# Tuning a minibinder against a RES/Xre antitoxin

The target is the antitoxin of a type II RES/Xre toxin-antitoxin system from Thermithiobacillus.

Target sequence: MLDTRRIADVLGGPRVLGREIERTTEAIELVRDGLPTRVLDVIMARLDLSRDEVSAVAGIPLRTLARRQREEKLKPEESNRIYRLAQITAFAEDVFGDLDKAHHWLRKPNRALGGQVPLDLLDTDLGTAEIRNVLGRIAHGVHS

Starting minibinder: MTDEELDEFSDQIEEIKKILTEEYGISDETFSDLADQVNEAYPVDTPVEITEEKLREYIERYLQ

Here is the predicted structure of the unmutated complex.
Amino acid sequence: MLDTRRIADVLGGPRVLGREIERTTEAIELVRDGLPTRVLDVIMARLDLSRDEVSAVAGIPLRTLARRQREEKLKPEESNRIYRLAQITAFAEDVFGDLDKAHHWLRKPNRALGGQVPLDLLDTDLGTAEIRNVLGRIAHGVHS
Amino acid sequence: MTDEELDEFSDQIEEIKKILTEEYGISDETFSDLADQVNEAYPVDTPVEITEEKLREYIERYLQ
């Protein structure tokens, strides 16, 4: 259901990314090379995230994040974490059909996640997988 | 730290980068990697003067 093109749109599309991203293999190559730093501005604006919140999600200390924003590319691990956030954002947007509802859902404590905030779980593969599972259940009405 | 404090810090580090990359003959990429290591090793509120001192220390160690 969720395709790579929608994830790329969350990241700012070809004008920001410098290339058309349509297939998973292209996204893998881009992440390994490093996402353009402009992606940080794009994702922060889309989700109304503070630097503190992006710092936590990307695993980038605040002073490093501020300095990275003056560089051309994120490091590969930073890019992987931002791509992960974009994947979850795209999926939530699809599930809720509305960016504001998706954004709000990502920020609220959630009973299906043991009372945790979805954004706070994106720092691990296991937390990210659980968010995908919850969104999948919402999309298909399993938990109701 | 406020966004203003972070921006001011980053402006100061950009100036320091220009000086240190020229002085030591290192690439911007090498500076970036070492500056990341310094930021990881020291508290977010470390004064810029101390941060510069540690950058010099890390660069000199790298070049040995």
């Amino acid at each position: 259901m969720l395709d790579t093109r929608r994830i790329a749109d969350v990241l700012g599309g070809p004008r920001v990314l410098g290339r058309e991203i349509e297939r998973t293999t292209e996204a893998i190559e881009l992440v390994r090379d490093g996402l353009p730093t402009r992606v940080l501005d794009v994702i922060m604006a889309r989700l109304d995230l503070s630097r503190d919140e992006v710092s936590a999600v990307a695993g980038i200390p605040l002073r490093t994040l501020a300095r990275r924003q003056r560089e051309e590319k994120l490091k590969p691990e930073e890019s992987n974490r931002i791509y992960r956030l974009a994947q979850i954002t795209a999926f939530a947007e699809d599930v809720f059909g509305d960016l504001d509802k998706a954004h709000h859902w990502l920020r609220k404590p959630n009973r299906a996640l043991g009372g945790q905030v979805p954004l706070d779980l994106l720092d691990t593969d296991l937390g990210t997988a659980e968010i995908r599972n919850v969104l999948g259940r919402i999309a298909h009405g399993v938990h109701s | 730290m406020t966004d203003e404090e972070l921006d001011e810090f980053s402006d100061q580090i950009e100036e320091i980068k220009k000086i240190l990359t020229e002085e030591y003959g290192i690439s911007d990429e090498t500076f970036s990697d070492l500056a990341d290591q310094v930021n990881e090793a020291y508290p977010v509120d470390t004064p810029v003067e101390i941060t510069e001192e540690k950058l010099r220390e890390y660069i000199e160690r790298y070049l040995q």

All structures and outcomes here are computed predictions, not laboratory measurements.

## Round 1

Q: With Asp45→Ser, is predicted binding tightened or loosened?

A: Greatly loosened, by the look of it. Asp45, in a binder loop, only grazes the target's Arg63, yet with serine the binder cannot be placed reliably. The acid may attract the arginine or shape the loop, but so faint a contact leaves the cause open. The starting design remains the incumbent, the best so far.

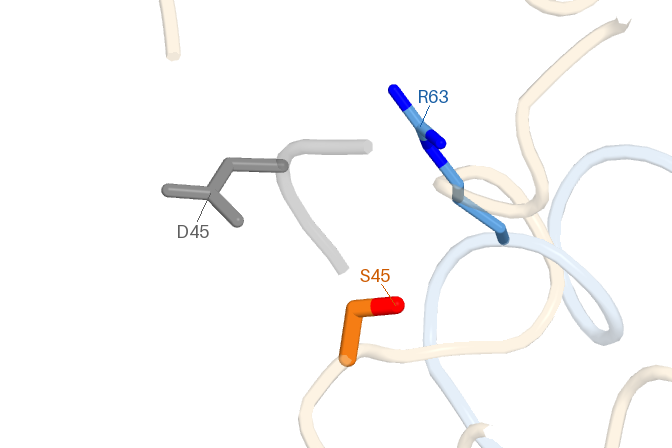
Asp45→Ser near the target's Arg63, overlaid on the earlier pose, with the old side chain gray, the new one orange and target residues blue. The close-ups each come from a single predicted structure, whose polar contacts are dashed; the discussion ignores those that don't recur across predictions.

## Round 2

Q: For Glu40→His/Pro43→Val, which way does predicted binding move?

A: Sharply downward, with no dependable pose. In the incumbent, Glu40 in helix 2 brushes the target's Pro61, and loop residue Pro43 brushes its Arg63. Losing a charge or the proline's rigidity could matter, but the two cannot be separated. Both changes are dropped.

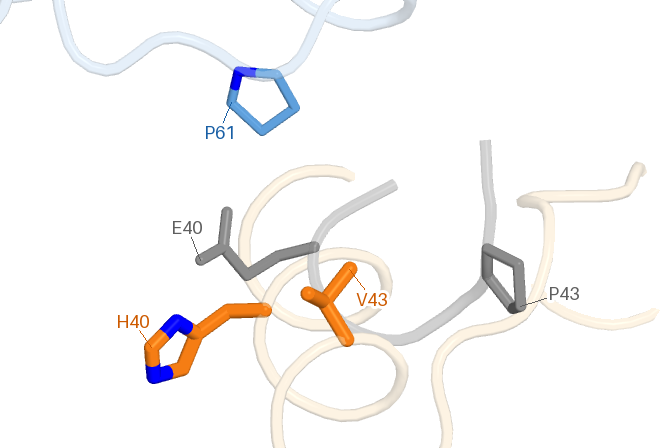
Glu40→His/Pro43→Val, overlaid on the earlier pose, with the target's Pro61.

## Round 3

Q: Does Asp36→Asn bring stronger predicted binding than the incumbent's?

A: No, it weakens. Asp36, in helix 2, forms salt bridges with the target's Arg67, Arg68 and Lys75. Asparagine has a similar shape but no charge, and manages only a hydrogen bond to Arg67. Those bridges apparently outweigh any repulsion from the target's nearby Glu78, and Asp36 stays.

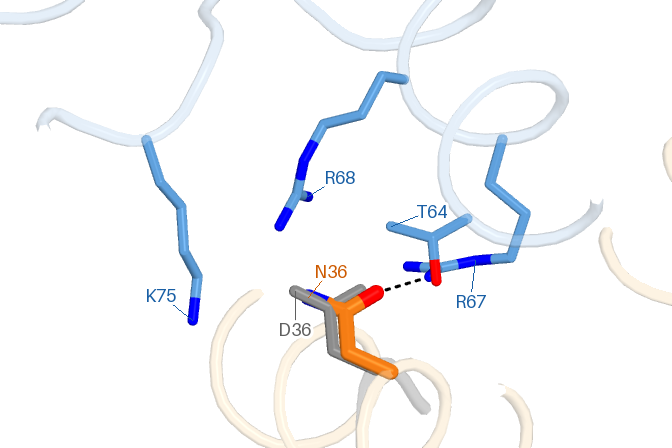
Asp36→Asn with the target's Thr64, Arg67, Arg68 and Lys75.

## Round 4

Q: Is the design predicted to be a worse binder after Val44→Arg?

A: Yes, much worse, and no trustworthy pose emerges. Val44, in the loop, rests against the target's Arg63 and makes a backbone hydrogen bond with it. A long, positive side chain probably fits poorly beside another arginine. Valine is retained.

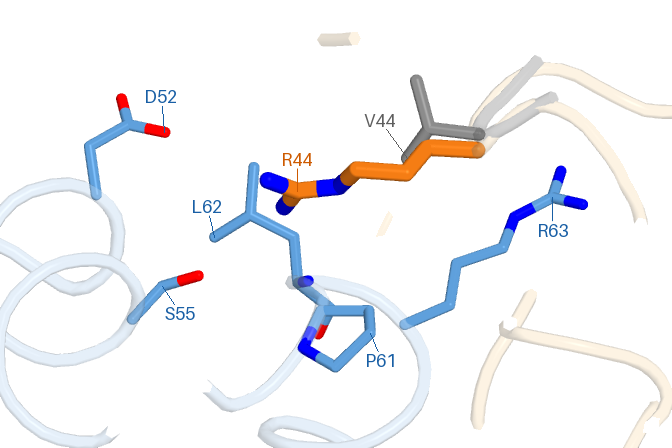
Val44→Arg, overlaid on the earlier pose, with the target's Asp52, Ser55, Pro61, Leu62 and Arg63.

## Round 5

Q: With Thr51→Ile, does modelled binding tighten or loosen?

A: It tightens, by the look of it. This position in the binder's helix 3 only skims the target's Arg63 before and after, so the contacts do not explain the gain. A more hydrophobic side chain might steady the binder's own packing. The variant becomes the incumbent.

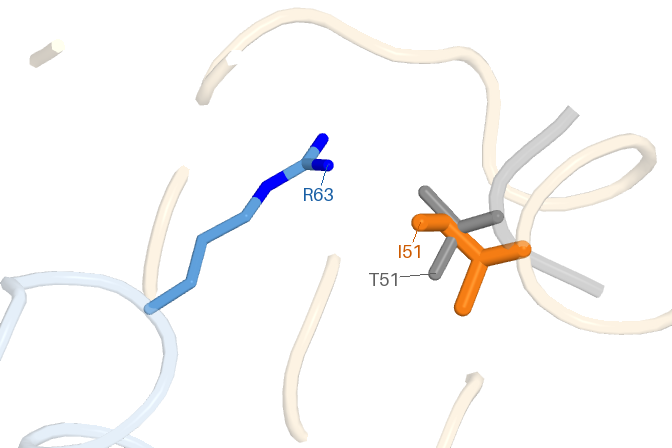
Thr51→Ile with the target's Arg63.

## Round 6

Q: For Thr46→Gln, what is the direction of any shift in predicted binding?

A: Downward. Either loop residue makes a backbone hydrogen bond to the target's Arg63, but the binder's Val44 no longer rests on that arginine, and its Ser10 loses hydrogen bonds to the target's Ala66 and Arg70. Short, branched threonine may hold the loop in a better shape, and it stays.

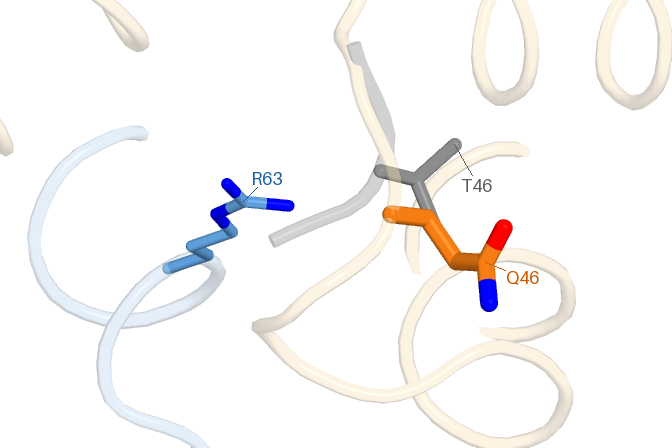
Thr46→Gln with the target's Arg63.

## Round 7

Q: Is Asn39→Asp expected to bind more strongly than the incumbent?

A: Yes, stronger binding is predicted. Asn39, in helix 2, hydrogen-bonds to the target's Thr64. Aspartate keeps that bond, lies against Arg63 and adds a salt bridge to Arg67, which probably drives the gain by supplying charge without bulk. Arg67 also trades a hydrogen bond with the binder's Ser32 for a backbone one with its Ala35. This is the new incumbent, carrying Ile51 and Asp39.

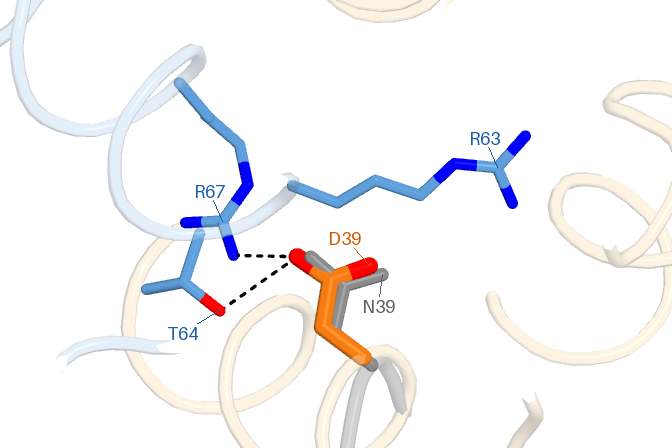
Asn39→Asp with the target's Arg63, Thr64 and Arg67.

## Round 8

Q: Does Asp33→Pro leave a worse predicted binder than the incumbent?

A: Yes, it binds worse in the model. Asp33, in helix 2, pairs with the target's Lys75, while proline makes no lasting contact. The binder's Ser32 also loses its hydrogen bond to that lysine. Proline may strain the helix as well as removing a charge, and it is discarded.

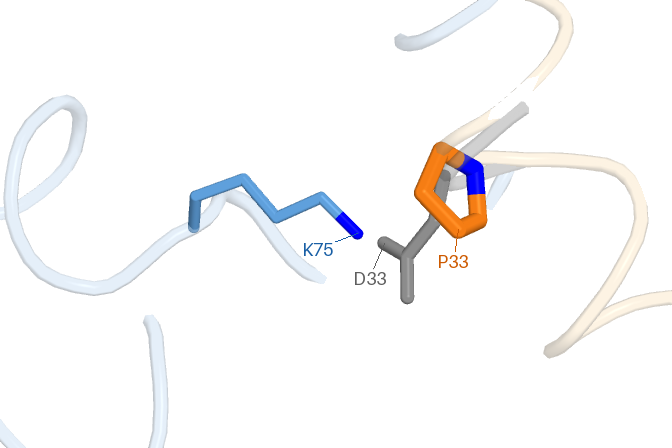
Asp33→Pro with the target's Lys75.

## Round 9

Q: With Ser32→Tyr/Ala35→Gln, is predicted binding tighter or looser?

A: Far looser, it appears. Both sit in helix 2. Ser32 hydrogen-bonds to the target's Arg68, Glu71 and Lys75, whereas tyrosine merely leans on Arg67. Gln35, like alanine, touches and hydrogen-bonds to Arg67. Lost serine bonds and added bulk are plausible causes, though neither change is isolated. Neither is kept.

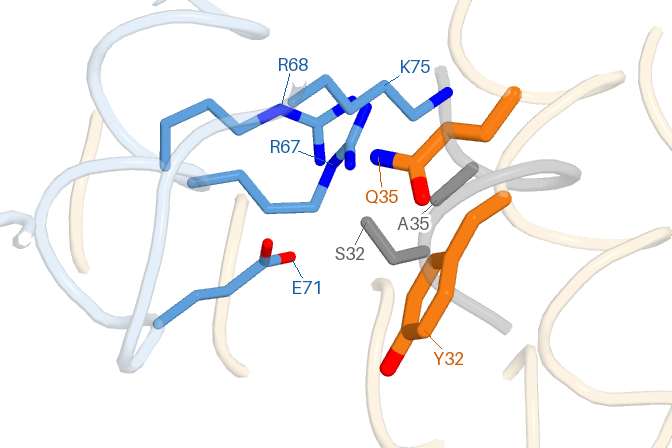
Ser32→Tyr/Ala35→Gln with the target's Arg67, Arg68, Glu71 and Lys75.

## Round 10

Q: For Asp36→Gln, in which direction does modelled binding go?

A: Steeply downward. The salt bridges to the target's Arg67, Arg68 and Lys75 give way to a hydrogen bond with Arg68 and contact with Thr64. Both neutral amides fall short here, pointing to a need for charge, and glutamine's extra length may explain its larger loss. Asp36 stays.

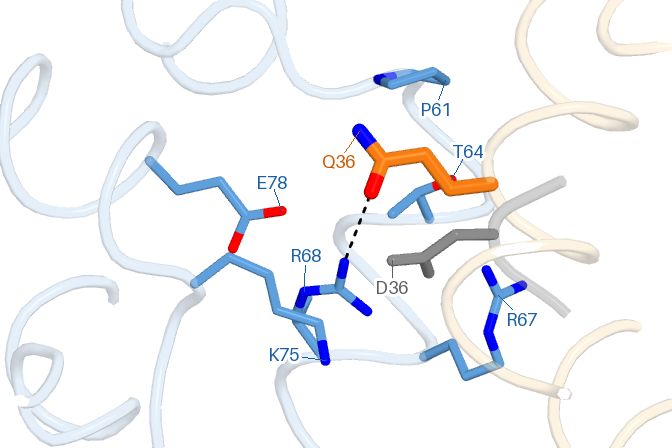
Asp36→Gln with the target's Pro61, Thr64, Arg67, Arg68, Lys75 and Glu78.

## Round 11

Q: Does Ser10→Glu/Glu40→Ser strengthen predicted binding?

A: No, it weakens. Ser10, in helix 1, nestles against the target's Ala66 and Arg70 and hydrogen-bonds to both. Glutamate gives up those bonds for a salt bridge to Arg67, while the binder's Ala35 loses its packing against that arginine. Position 40 still just brushes the target's Pro61. Crowding is possible, but either change could be responsible, and both are dropped.

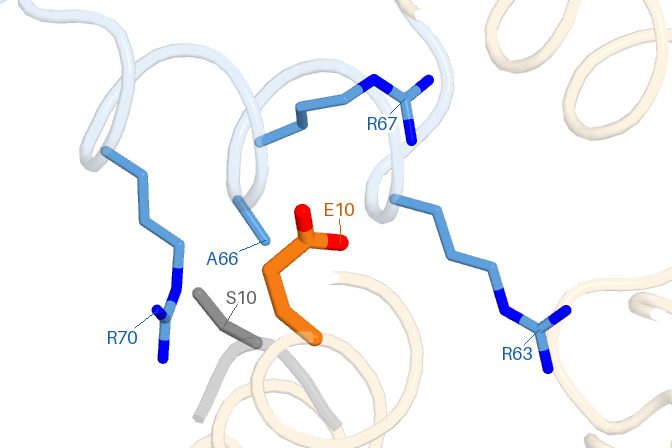
Ser10→Glu with the target's Arg63, Ala66, Arg67 and Arg70.

## Round 12

Q: Is the modelled binder worse after Ser10→Asp/Glu14→Asp?

A: Yes, it is worse. Both new helix 1 aspartates form salt bridges with the target's Arg70, which Glu14 hardly reached, but serine's hydrogen bonds are gone. The binder's Asp11 already pairs with Arg70, so further acids may compete and repel each other. The incumbent stands.

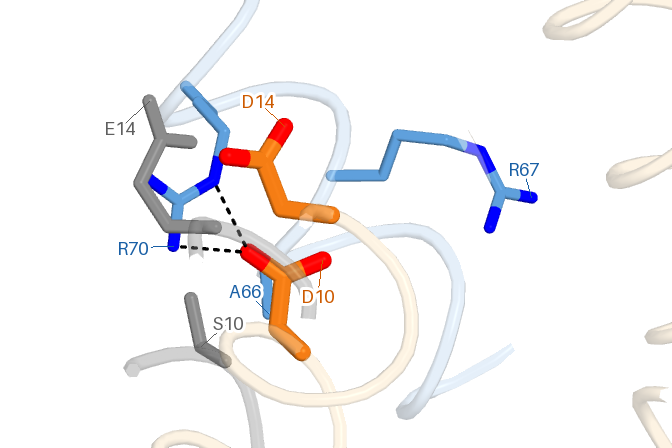
Ser10→Asp/Glu14→Asp with the target's Ala66, Arg67 and Arg70.

## Round 13

Q: With Ile13→Gln/Val44→Ile, is predicted binding tightened or loosened?

A: Seemingly neither. In helix 1, Gln13 hydrogen-bonds to the target's Arg67, which isoleucine scarcely met. Ile44 preserves valine's hold on Arg63 and also reaches Leu62. Among the losses, the binder's Asp7 gives up its salt bridge with the target's Arg51, so the effects may cancel. The pair is not adopted.

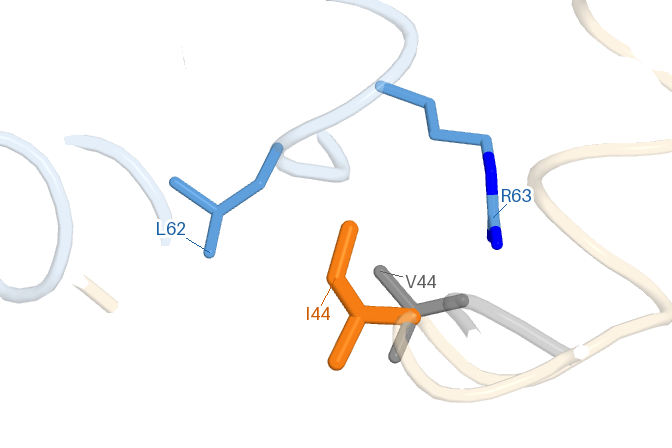
Val44→Ile with the target's Leu62 and Arg63.

## Round 14

Q: For Glu14→Tyr, which way, if any, does computed binding shift?

A: It holds about level. Tyrosine lies against the target's Arg70, where glutamate made only glancing contact. Aromatic rings can pair well with arginine, but this helix 1 position seems too peripheral to matter much. Glu14 stays.

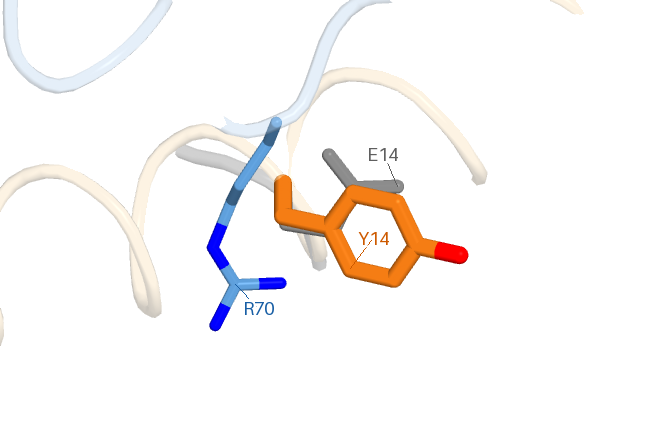
Glu14→Tyr with the target's Arg70.

## Round 15

Q: Does Ala35→Val give stronger predicted binding than the incumbent?

A: No, it roughly matches it. Valine still touches the target's Arg67 but loses the backbone hydrogen bond. The binder's Asp39 exchanges its bond to the target's Thr64 for a salt bridge with Arg63. The modest extra bulk seems to reshuffle contacts without profit, and alanine remains.

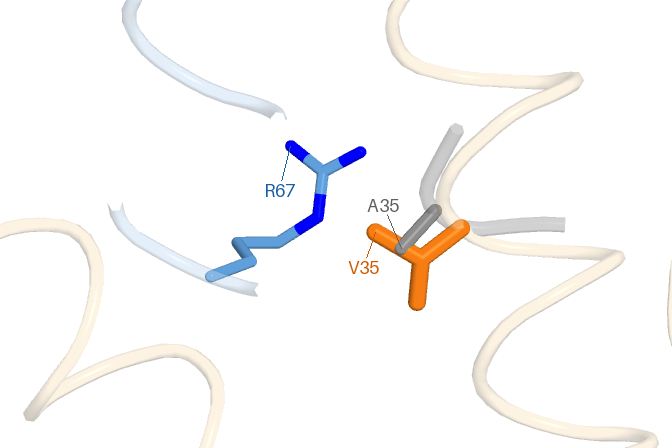
Ala35→Val with the target's Arg67.

## Round 16

Q: After Ser10→Thr/Glu40→Gln, is the design predicted to bind worse?

A: No, it is predicted to bind better. Thr10 sits against the target's Ala66 and Arg70 without serine's hydrogen bonds, so those seem dispensable. Gln40, like glutamate, only grazes Pro61. Elsewhere, the binder's Asp3 meets the target's Arg51, Leu6 reaches Ala66, and Asp39 bonds to the backbone of Thr64. Threonine's methyl group may improve the fit, but neither change can be credited alone. Both enter the incumbent.

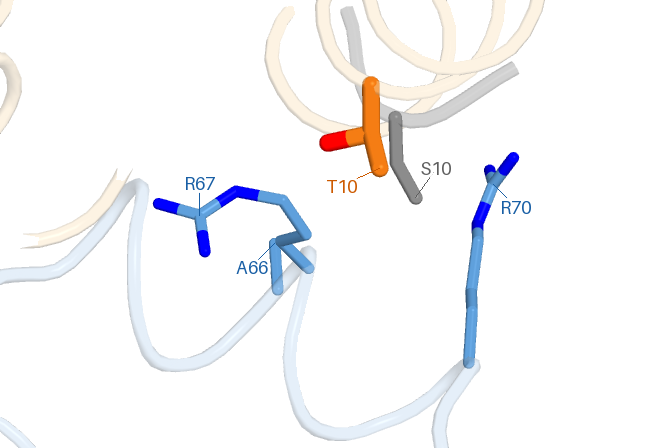
Ser10→Thr with the target's Ala66, Arg67 and Arg70.

## Round 17

Q: With Ile51→Lys, does expected binding tighten or loosen?

A: It loosens, apparently. The binder's Ile51 lightly touches the target's Arg63, while lysine has no stable contact. So small a difference explains little, but isoleucine outperforming both threonine and lysine suggests a hydrophobic preference at this helix 3 site. Ile51 stays.

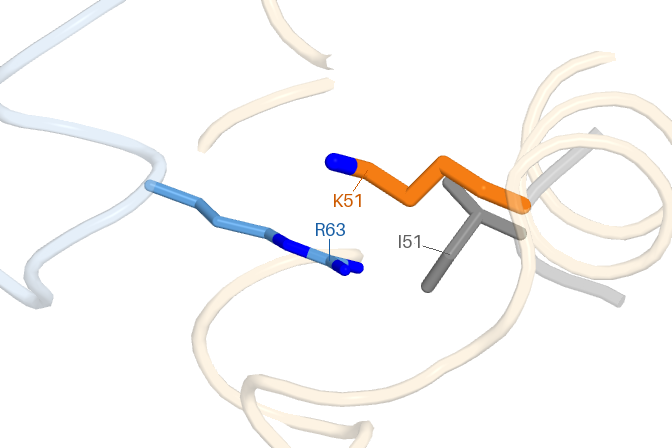
Ile51→Lys with the target's Arg63.

## Round 18

Q: For Lys17→Gln/Thr30→Val, what happens to predicted binding?

A: It moves in no clear direction. These positions, in helices 1 and 2 respectively, make no lasting target contact before or after. The binder's Glu14 gains a salt bridge to the target's Arg70, to no evident benefit. The incumbent is unchanged.

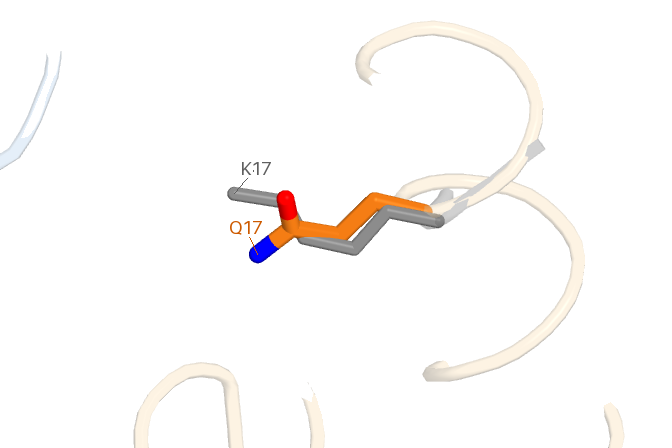
Lys17→Gln, with no target residue near enough to draw.

## Round 19

Q: Does Glu22→Lys bring stronger modelled binding?

A: No, it is about the same. Neither side chain at this helix 1 position holds a contact with the target, which probably explains why reversing the charge is tolerated. Glu22 is retained.

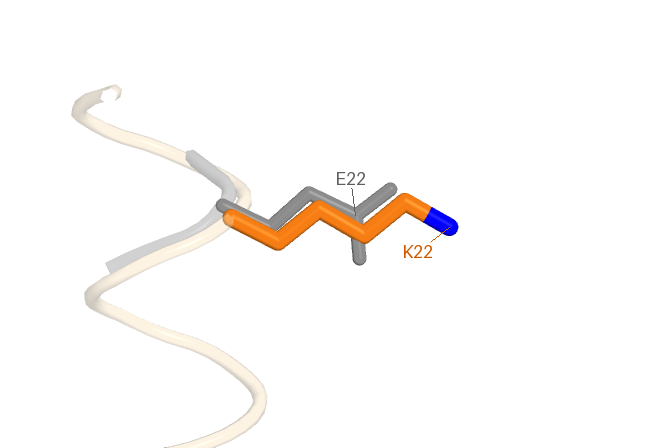
Glu22→Lys, with no target residue near enough to draw.

## The resulting design

The best design comes from round 16 and carries Ser10→Thr/Asn39→Asp/Glu40→Gln/Thr51→Ile. Its interface is confidently modelled, and it is predicted to bind far better than the start.

Final sequence: MTDEELDEFTDQIEEIKKILTEEYGISDETFSDLADQVDQAYPVDTPVEIIEEKLREYIERYLQ

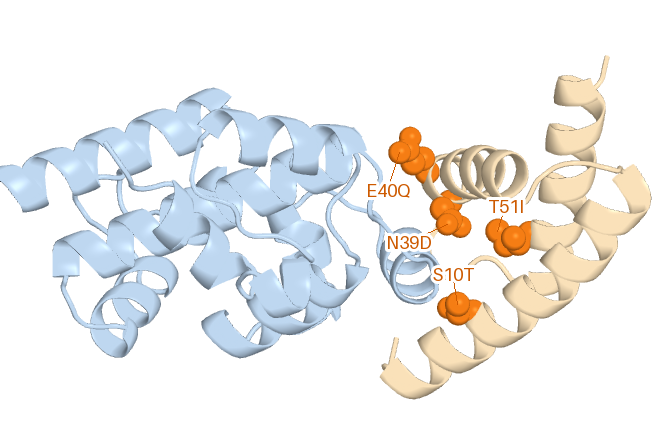
The final complex, with the target pale blue, the binder pale orange and side chains that differ from the start as orange spheres.

## What this target wants

The predictions favor short acids placed precisely against the target's basic surface. On helix 2, Asp36 engages Arg67, Arg68 and Lys75, Asp39 engages Arg67 and Thr64, and Asp33 pairs with Lys75. Small, polar Ser32 and compact Ala35 fit alongside them.

On helix 1, the modelled interface uses Asp3 and Asp7 against the target's Arg51, and Asp11 against its Arg70. Leu6 and Phe9 supply hydrophobic contact around the target's Arg63, while position 10 appears to suit a small, neutral residue beside Ala66. Near Arg63, the predictions also favor a branched hydrophobic residue at binder position 44, Asp45 and Thr46 in the loop, and isoleucine at 51.

They disfavor neutral amides at 36, proline at 33, positive side chains at 44 or 51, and enlarging 32 and 35 together. Extra acid is no general remedy: both variants with an acid at position 10 gain salt bridges yet are predicted to bind worse.